Target: Asp23/Gls24 family envelope stress response protein, from Bacillota (the sequence may be a single domain of it).

Target sequence: MPNKIISKDGTITITKDVIADIAGAATIECYGIVGMATQTLQDSLFQLIGTESLNKGISVKTKDDKISIDLYILVSYGTKISVVAQNIIENVRYKVEKLTGVGIEKINVIVQGVRTID

Starting binder, a 65-residue minibinder: GNELPFTIIFNEDIDEEEILEQFLESLREPKSSEDHKELLKAFTSSMDEELAEEFKEAYEEFLKQ

Backbone model:
């Protein structure tokens, strides 16, 4: 079910795809991330610039006019994993709430692994 | 290889104790002894010395299961 923004002119519906696009962009701009991960690490991890592949690592769920966002990521070796995750949460909440006005109940960052440099 | 798989879930309310619990839970998946050591190193390299030692001790206890 899409999320809603209520204004004096009625109800504006923000689709899950729009929210996922905003969340994905906010995630990949954070330092220390290799990119979005697929739903499992057994799948091939391809990052297709300018495609919908970023959305494959993002789950948006709606409940009671609020949304929850799950972000599946792969981080760089040697990064401060907990710091990277918290920075992502902060930036995603900021960008999604700022651009859409939709209330976020929770954001989960699911770290699926660390990519080595070699 | 290219990737060291694990699963840790972070949210706005997570604390160090929850991170440790999830790290230990991720070790239940079959991995080589070398992969376990690389995971421990990857996590502890971002921690202060006291927390890193706590993780190392918990890891060694988990191996005794």
């Amino acid at each position: 079910m899409p999320n809603k923004i209520i204004s004096k002119d009625g109800t504006i519906t923000i689709t899950k795809d729009v929210i996922a696009d905003i969340a994905g962009a906010a995630t990949i701009e954070c330092y220390g991330i290799v990119g979005m991960a697929t739903q499992t690490l057994q799948d091939s991890l391809f990052q297709l610039i300018g495609t919908e592949s970023l959305n494959k690592g993002i789950s948006v769920k709606t409940k009671d006019d609020k949304i929850s966002i799950d972000l599946y990521i792969l981080v760089s070796y040697g990064t401060k994993i907990s710091v990277v995750a918290q920075n992502i949460i902060e930036n995603v909440r900021y960008k999604v709430e700022k651009l859409t006005g939709v209330g976020i109940e929770k954001i989960n960052v699911i770290v699926q692994g660390v990519r080595t440099i070699d | 290889g290219n990737e060291l798989p694990f699963t840790i879930i972070f949210n706005e309310d997570i604390d160090e104790e929850e991170i440790l619990e999830q790290f230990l839970e991720s070790l239940r998946e079959p991995k080589s002894s070398e992969d376990h050591k690389e995971l421990l190193k990857a996590f502890t390299s971002s921690m202060d010395e006291e927390l890193a030692e706590e993780f190392k001790e918990a890891y060694e206890e988990f191996l005794k299961q």

Every structure and binding effect below was computed, not measured; they are plausible, but they remain predictions.

### Mutant 1: Thr7 to Gln, Ile9 to Trp

Both swaps sat where the binder's first strand turns into its second. Thr7 hydrogen-bonded to the target's Gln112, and Ile9 packed against the target's Asn108 and Ile110. The double mutant is predicted to impair binding severely, so the starting design stayed the current lead. The model gave no trustworthy placement for either new side chain. Both are larger than what they replaced, so crowding is a possible cause, but the two effects can't be separated.

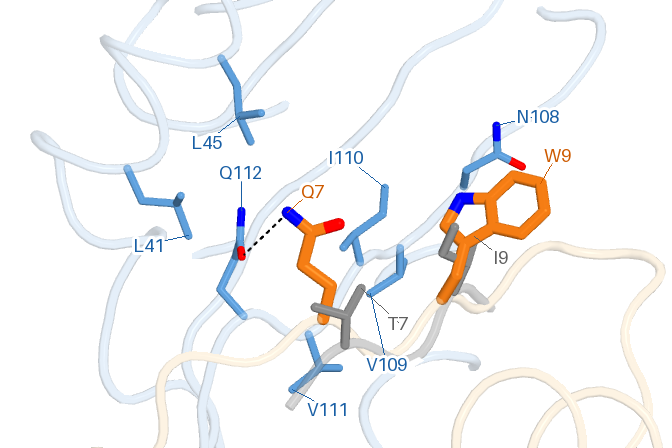
Close-up of Thr7 to Gln and Ile9 to Trp near target residues Asn108, Ile110 and Gln112, with old side chains gray, new ones orange and the target blue. In every panel, a dashed line is a polar contact in that particular model; the text follows the consensus of the predictions, so the two can differ.

### Mutant 2: Ile8 to Arg, Asn11 to Thr

Ile8, in strand 2, paired backbone to backbone with the target's Val111. Asn11, in the loop just after that strand, used its backbone to hydrogen-bond to the target's Gln86. This pair scores far below the current lead and was dropped. Again no reliable pose came out. Arg puts a positive charge where a greasy side chain had been, beside a strand rich in Val and Ile, which may be part of the problem.

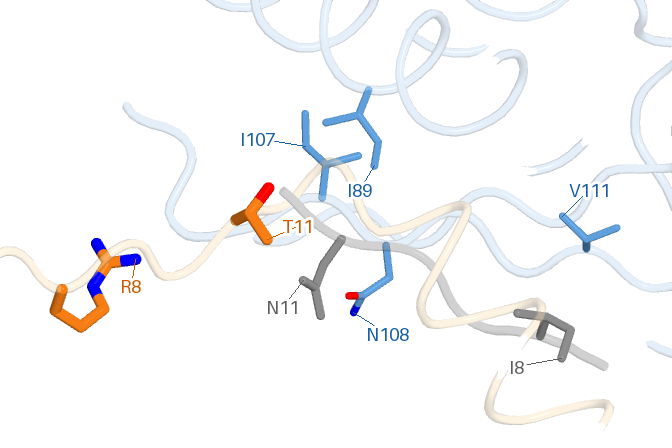
Close-up of Ile8 to Arg and Asn11 to Thr, laid onto the earlier design's pose, with target residues Ile89, Ile107, Asn108 and Val111.

### Mutant 3: Glu3 to Ile, Ser46 to Gly

Glu3, in strand 1, packed on the target's Leu74 and Arg115 and formed a salt bridge with that Arg. Ser46, in the loop after helix 2, rested on the target's Lys80. Together the swaps are predicted to improve binding, and both were carried forward in a new current lead. Ile3 gave up the salt bridge but still packed on Leu74 and Arg115, while Gly46 made only slight contact with Gly78, Thr79 and Lys80. Perhaps a nonpolar side chain suits Leu74 better than a charged one, though Gly46 could have contributed.

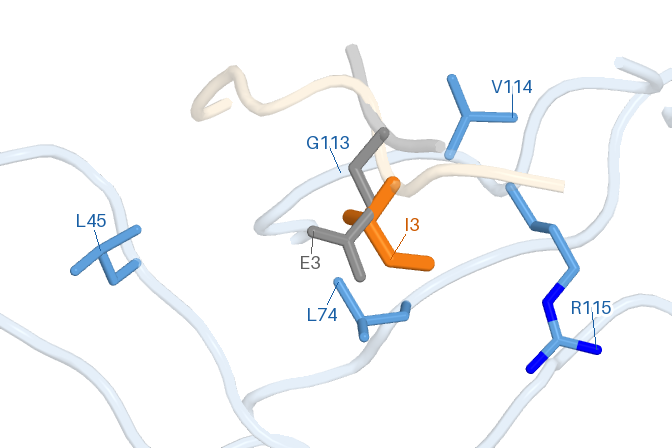
Close-up of Glu3 to Ile with target residues Leu74, Val114 and Arg115.

### Mutant 4: Ile3 to Trp, Glu12 to Leu

Ile3 now lay on the target's Leu74 and Arg115. Glu12, in the loop after strand 2, packed on the target's Ile89 and formed a salt bridge with its Arg93. The double swap is computed to be unfavorable, and the lead didn't change. Trp3 actually reached more of the target: Val34, Phe46, Leu74, Val114 and Arg115. Leu12 merely grazed Ile89 and, being uncharged, couldn't keep the salt bridge; that loss may outweigh Trp3's extra contacts. Asn11's bond to Gln86 also disappeared, while Asn2 gained one to Asp118.

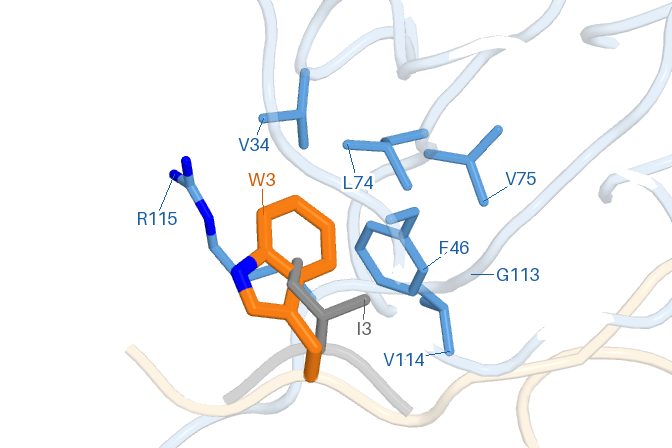
Close-up of Ile3 to Trp with target residues Val34, Phe46, Leu74, Val114 and Arg115.

### Mutant 5: Phe6 to Ser, Gly46 to Tyr

Phe6, between the two strands, packed on the target's Val111, Gly113 and Val114, and its backbone paired with that of Gln112. Gly46 only skimmed Gly78, Thr79 and Lys80. The mutant scores far below the current lead, which was kept. Ser6 held the backbone pairing but lost the packing, and Leu4 lost its contact with Val114. Tyr46 did settle onto Gly78, Thr79 and Lys80, without rescuing the result. Ser is probably too small and polar to replace Phe against those Val residues.

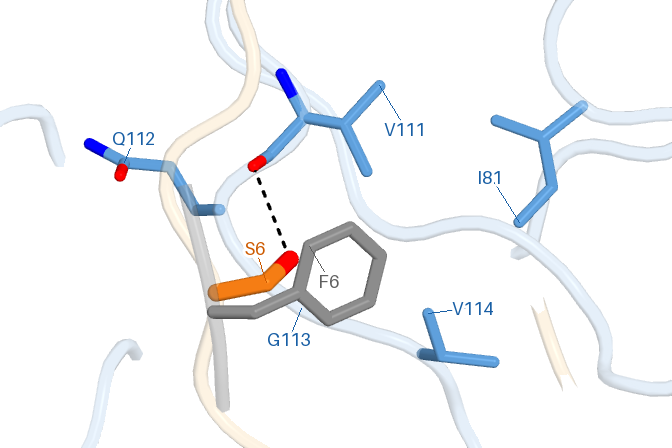
Close-up of Phe6 to Ser with target residues Val111, Gln112, Gly113 and Val114.

### Mutant 6: Phe6 to Ile, Phe10 to Leu

Here both aromatic residues gave way to smaller greasy ones. Phe6 had the contacts just described; Phe10, in strand 2, packed on the target's Ile81, Ser82, Ala85 and Val111 and paired with Val109 through its backbone. Predicted binding was essentially unchanged, so the lead stayed put. Both backbone pairings survived, but Ile6 touched only Gly113 and Leu10 only Ile81 and Ala85. Leu4's packing on Val114 and Asn11's bond to Gln86 were lost, while Glu16 gained a salt bridge with Lys80. Keeping both side chains nonpolar may have limited the damage.

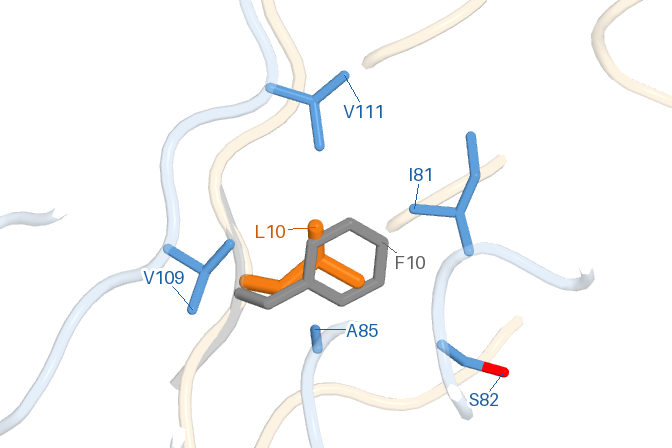
Close-up of Phe10 to Leu with target residues Ile81, Ser82, Ala85 and Val111.

### Mutant 7: Phe6 to Asn, Ala42 to Phe

This mutant removed an aromatic ring at position 6 and added one at position 42, in helix 2, where Ala42 packed on the target's Tyr77. It is predicted to impair binding by a wide margin, and neither swap was kept. Asn6 retained only the backbone pairing with Gln112. Phe42 moved onto Val111, Gly113 and Val114, the very residues Phe6 had covered. Covering that patch from the helix evidently wasn't enough in the model; polar Asn6 may be a poor neighbor for it.

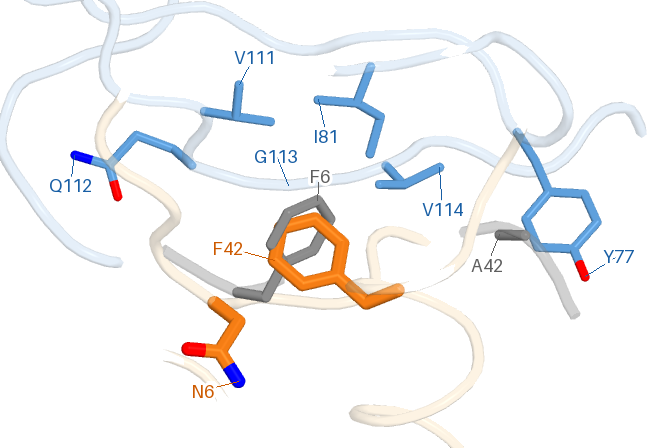
Close-up of Phe6 to Asn and Ala42 to Phe with target residues Tyr77, Val111, Gly113 and Val114.

### Mutant 8: Phe6 to Pro, Phe43 to His

Phe6 still covered Val111, Gly113 and Val114, and Phe43, in helix 2, packed on the target's Ile81. Swapping both is computed to be strongly unfavorable, so the current lead remained. The model offered no dependable pose. Each swap removed a large, greasy ring facing nonpolar residues, a plausible reason for the drop, but their shares are unknown.

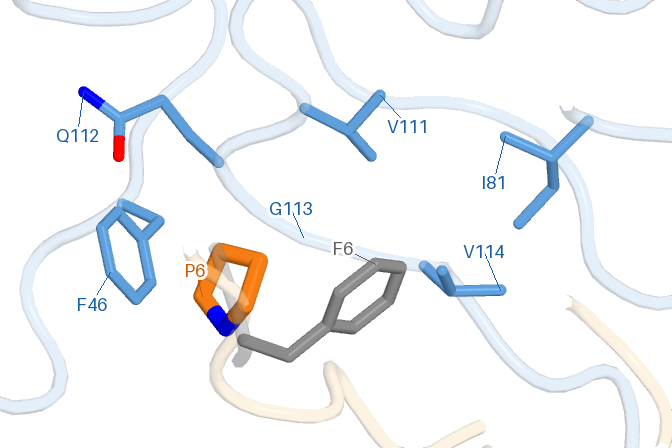
Close-up of Phe6 to Pro with target residues Ile81, Val111, Gly113 and Val114.

### Mutant 9: Ile8 to His, Ile9 to Met

Ile8 paired with Val111 through its backbone, and its neighbor Ile9 packed on Asn108 and Ile110. The mutant scores far below the lead and was set aside. Yet His8 kept the pairing, Met9 kept both contacts, and Asn11 even gained contacts with Lys106 and Asn108, including a hydrogen bond to the latter. The listed contacts simply don't explain this loss.

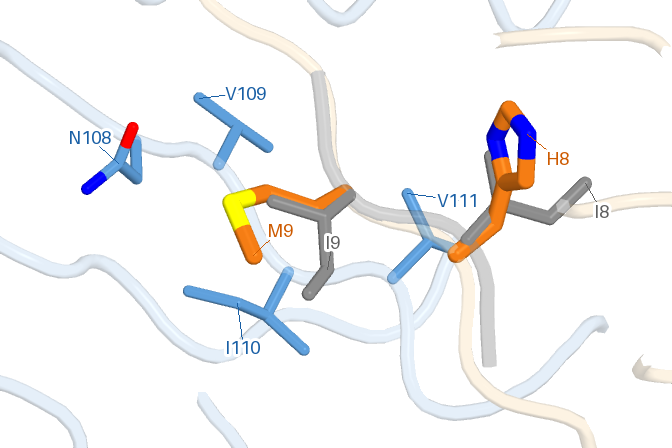
Close-up of Ile8 to His and Ile9 to Met with target residues Asn108, Ile110 and Val111.

### Mutant 10: Leu4 to Asp, Phe6 to Ala

Leu4, in strand 1, packed on the target's Val114 and paired with its backbone; Phe6 covered the same Val along with Val111 and Gly113. This double swap is predicted to impair binding heavily, leaving the lead as it was. No pose could be trusted. An acidic side chain at 4 and a tiny one at 6 would both be expected to weaken greasy packing around Val114.

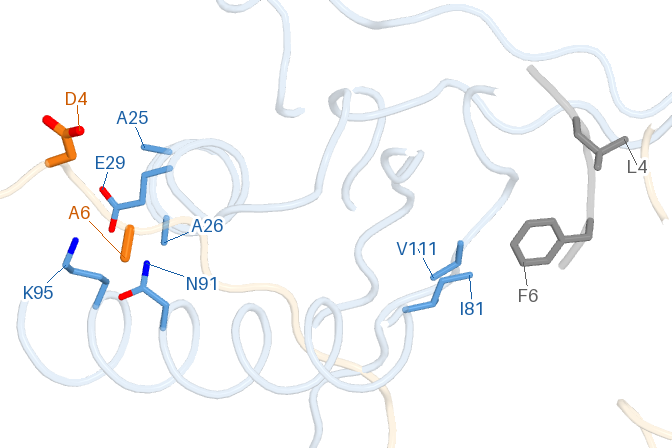
Close-up of Leu4 to Asp and Phe6 to Ala, laid onto the earlier design's pose, with target residues including Ile81 and Val111.

### Mutant 11: Phe6 to Lys, Ile8 to Lys

Two nonpolar residues became positively charged ones: Phe6, over Val111, Gly113 and Val114, and Ile8, paired with Val111. The result is computed to be very unfavorable, and the lead held. Once more the pose was unreliable. Charge facing a largely nonpolar surface is the likely difficulty, though either Lys might be the main culprit.

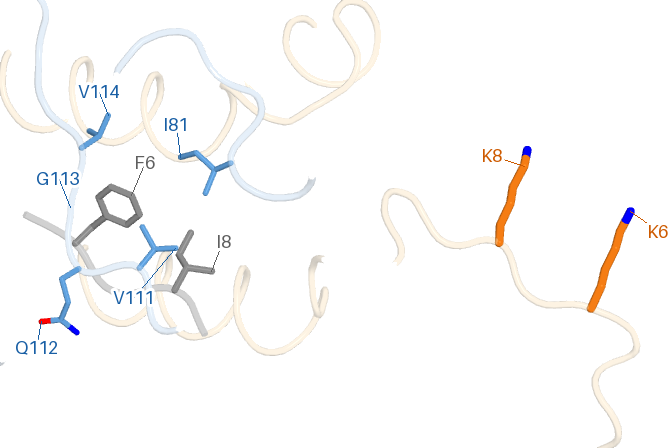
Close-up of Phe6 to Lys and Ile8 to Lys, laid onto the earlier design's pose, with target residues Val111, Gln112, Gly113 and Val114.

### Mutant 12: Ile3 to Trp, Leu4 to Ile

Trp returned at position 3, where Ile3 packed on Leu74 and Arg115, this time beside a conservative change of Leu4, which packed on and paired with Val114. The mutant scores about level with the current lead, so it wasn't adopted. Trp3 again spread over Val34, Phe46, Leu74, Val114 and Arg115; Ile4 kept its contacts and added Thr116. Extra aromatic surface at position 3 seems to buy little.

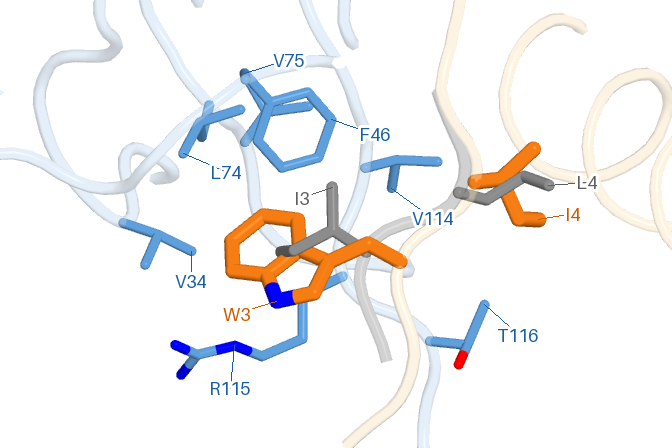
Close-up of Ile3 to Trp and Leu4 to Ile with target residues Phe46, Leu74, Val114, Arg115 and Thr116.

### Mutant 13: Asn2 to Pro, His36 to Arg

Asn2, near the start of strand 1, made two backbone hydrogen bonds with the target's Thr116. His36, in helix 2, had no steady target contact. The pair is predicted to improve binding, and both swaps went into the new current lead. Pro2 kept both bonds and added packing on Asp118; Ile3 gained Val114, and Ser45 gained Gly78. Arg36 still touched nothing steadily. The added contacts may help, but the gain can't be assigned to one swap.

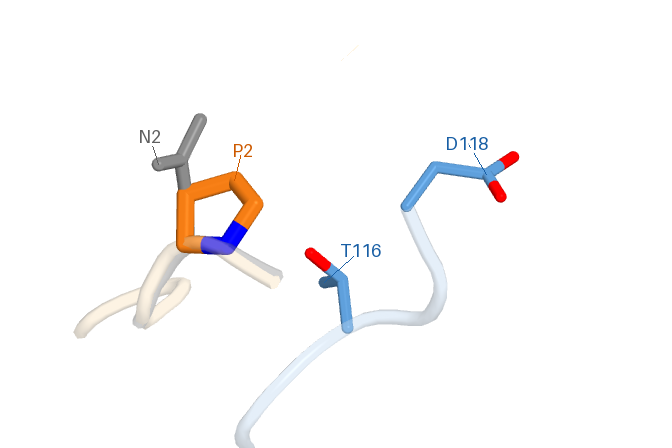
Close-up of Asn2 to Pro with target residues Thr116 and Asp118.

### Mutant 14: Phe10 to Gln, Asn11 to His

Phe10 packed on Ile81, Ser82, Ala85 and Val111, and Asn11's backbone bonded to Gln86. Changing both scores far below the lead, which stayed in place. The model couldn't place either residue with confidence. Polar Gln is probably a poor substitute for Phe beside Ile81, Ala85 and Val111.

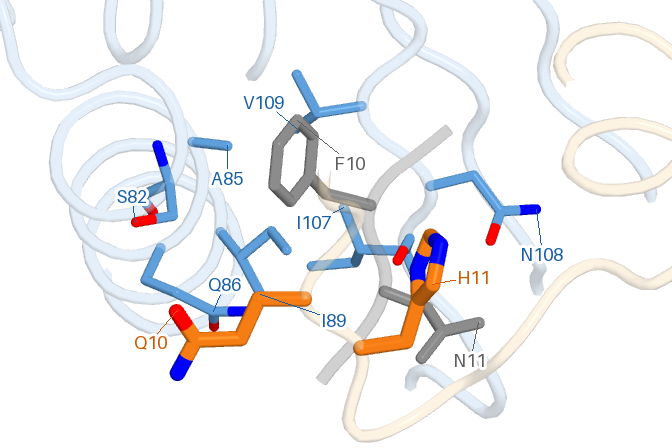
Close-up of Phe10 to Gln and Asn11 to His, laid onto the earlier design's pose, with target residues Ser82, Ala85, Gln86 and Val109.

### Mutant 15: Pro5 to Glu, Phe6 to Pro

Pro5 only brushed Gln112 and Gly113, whereas Phe6 now packed on Ile81, Val111, Gly113 and Val114 and paired with Gln112. The double swap is computed to be highly unfavorable and was discarded. Pro6 kept Gly113 and Val114 but lost Ile81, Val111 and the backbone pairing. Ile3 and Leu4 let go of Val114, and Thr7 lost its bond to Gln112. Pro is smaller than Phe and has no aromatic ring, which may explain the thinner coverage.

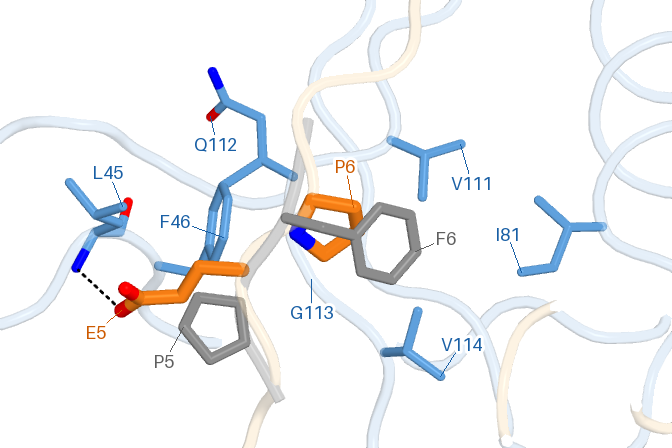
Close-up of Pro5 to Glu and Phe6 to Pro with target residues Ile81, Val111, Gln112, Gly113 and Val114.

### Mutant 16: Phe10 to Trp, Asn11 to Tyr

This time position 10 kept an aromatic residue, but a larger one, while Asn11, bonded to Gln86 through its backbone, became Tyr. Binding is predicted to be greatly impaired, and the lead was unchanged. Trp10 kept its pairing with Val109 and packed on Ser82, Ala85 and Val109, but lost Ile81 and Val111. Tyr11 barely met Ile89, Ile107 and Asn108, and the bond to Gln86 was gone. Trp may be too bulky for the space Phe10 filled.

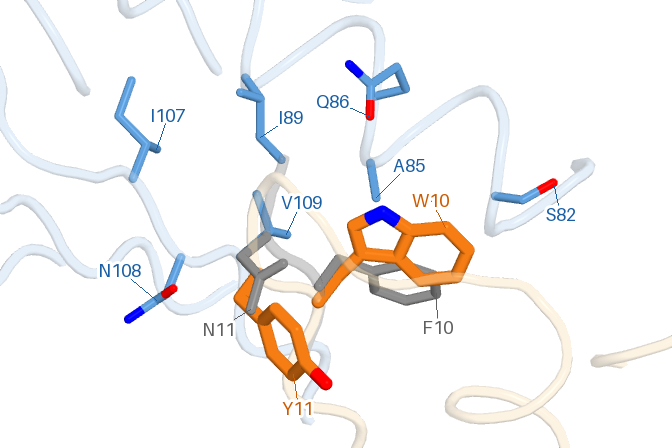
Close-up of Phe10 to Trp and Asn11 to Tyr with target residues Ser82, Ala85, Gln86, Ile89 and Val109.

### Mutant 17: Lys37 to Leu, Ala42 to Val

Both positions lie in helix 2. Lys37 had no steady target contact, and Ala42 just grazed Thr79, Ile81 and Val114. The mutant scores above the current lead, and both swaps were kept. Val42 packed on Tyr77 and Val114, and nearby Glu38 also came to rest on Tyr77. A somewhat larger nonpolar side chain at 42 probably fills the space better, though Leu37, still without steady contact, may contribute in some other way.

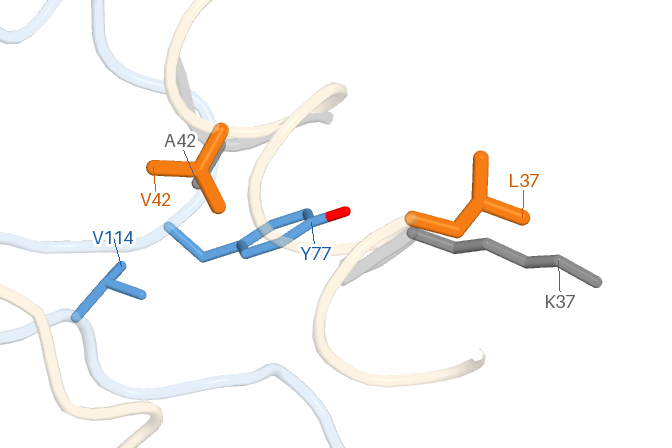
Close-up of Lys37 to Leu and Ala42 to Val with target residues Tyr77 and Val114.

### The best design and what this target wants

The last mutant was the best overall, and it is predicted to bind far better than the starting design. It carries Pro2, Ile3, Arg36, Leu37, Val42 and Gly46.

Final sequence: GPILPFTIIFNEDIDEEEILEQFLESLREPKSSEDRLELLKVFTSGMDEELAEEFKEAYEEFLKQ

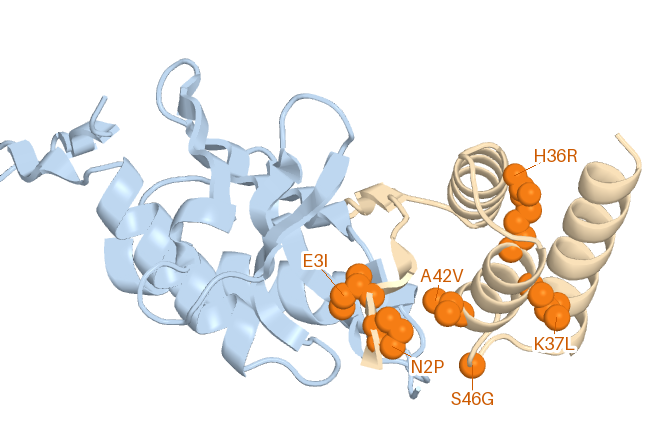
The whole final complex, with the target pale blue, the binder pale orange, and the side chains that differ from the start shown as orange spheres.

The predictions favor a binder whose two strands line the target's 109 to 116 stretch through backbone pairing, with nonpolar side chains filling in around it. Position 6 is the clearest case: Ser, Asn, Ala, Lys and Pro all came with large losses, and only Ile, paired with Leu10, held level. Every one of those mutants had a second swap, but the pattern favors a large, greasy residue, ideally Phe. Position 10 looks similar: Phe or Leu, not polar Gln or bulky Trp.

Keep position 4 nonpolar (Leu or Ile), and position 8 too, since Arg, His and Lys there all accompanied large losses. At position 3, Ile is enough; Trp touched more but never scored better. Position 42 seems to want modest nonpolar bulk such as Val. Pro2 is worth keeping, as is Glu12 for its salt bridge with Arg93, though neither was tested alone. Leave Thr7, Ile9 and Asn11 as they are unless single swaps say otherwise, because the reasons for their losses remain unclear.

Above all, avoid placing charged or polar side chains against Val111 and Val114, and don't judge a swap by its number of contacts alone.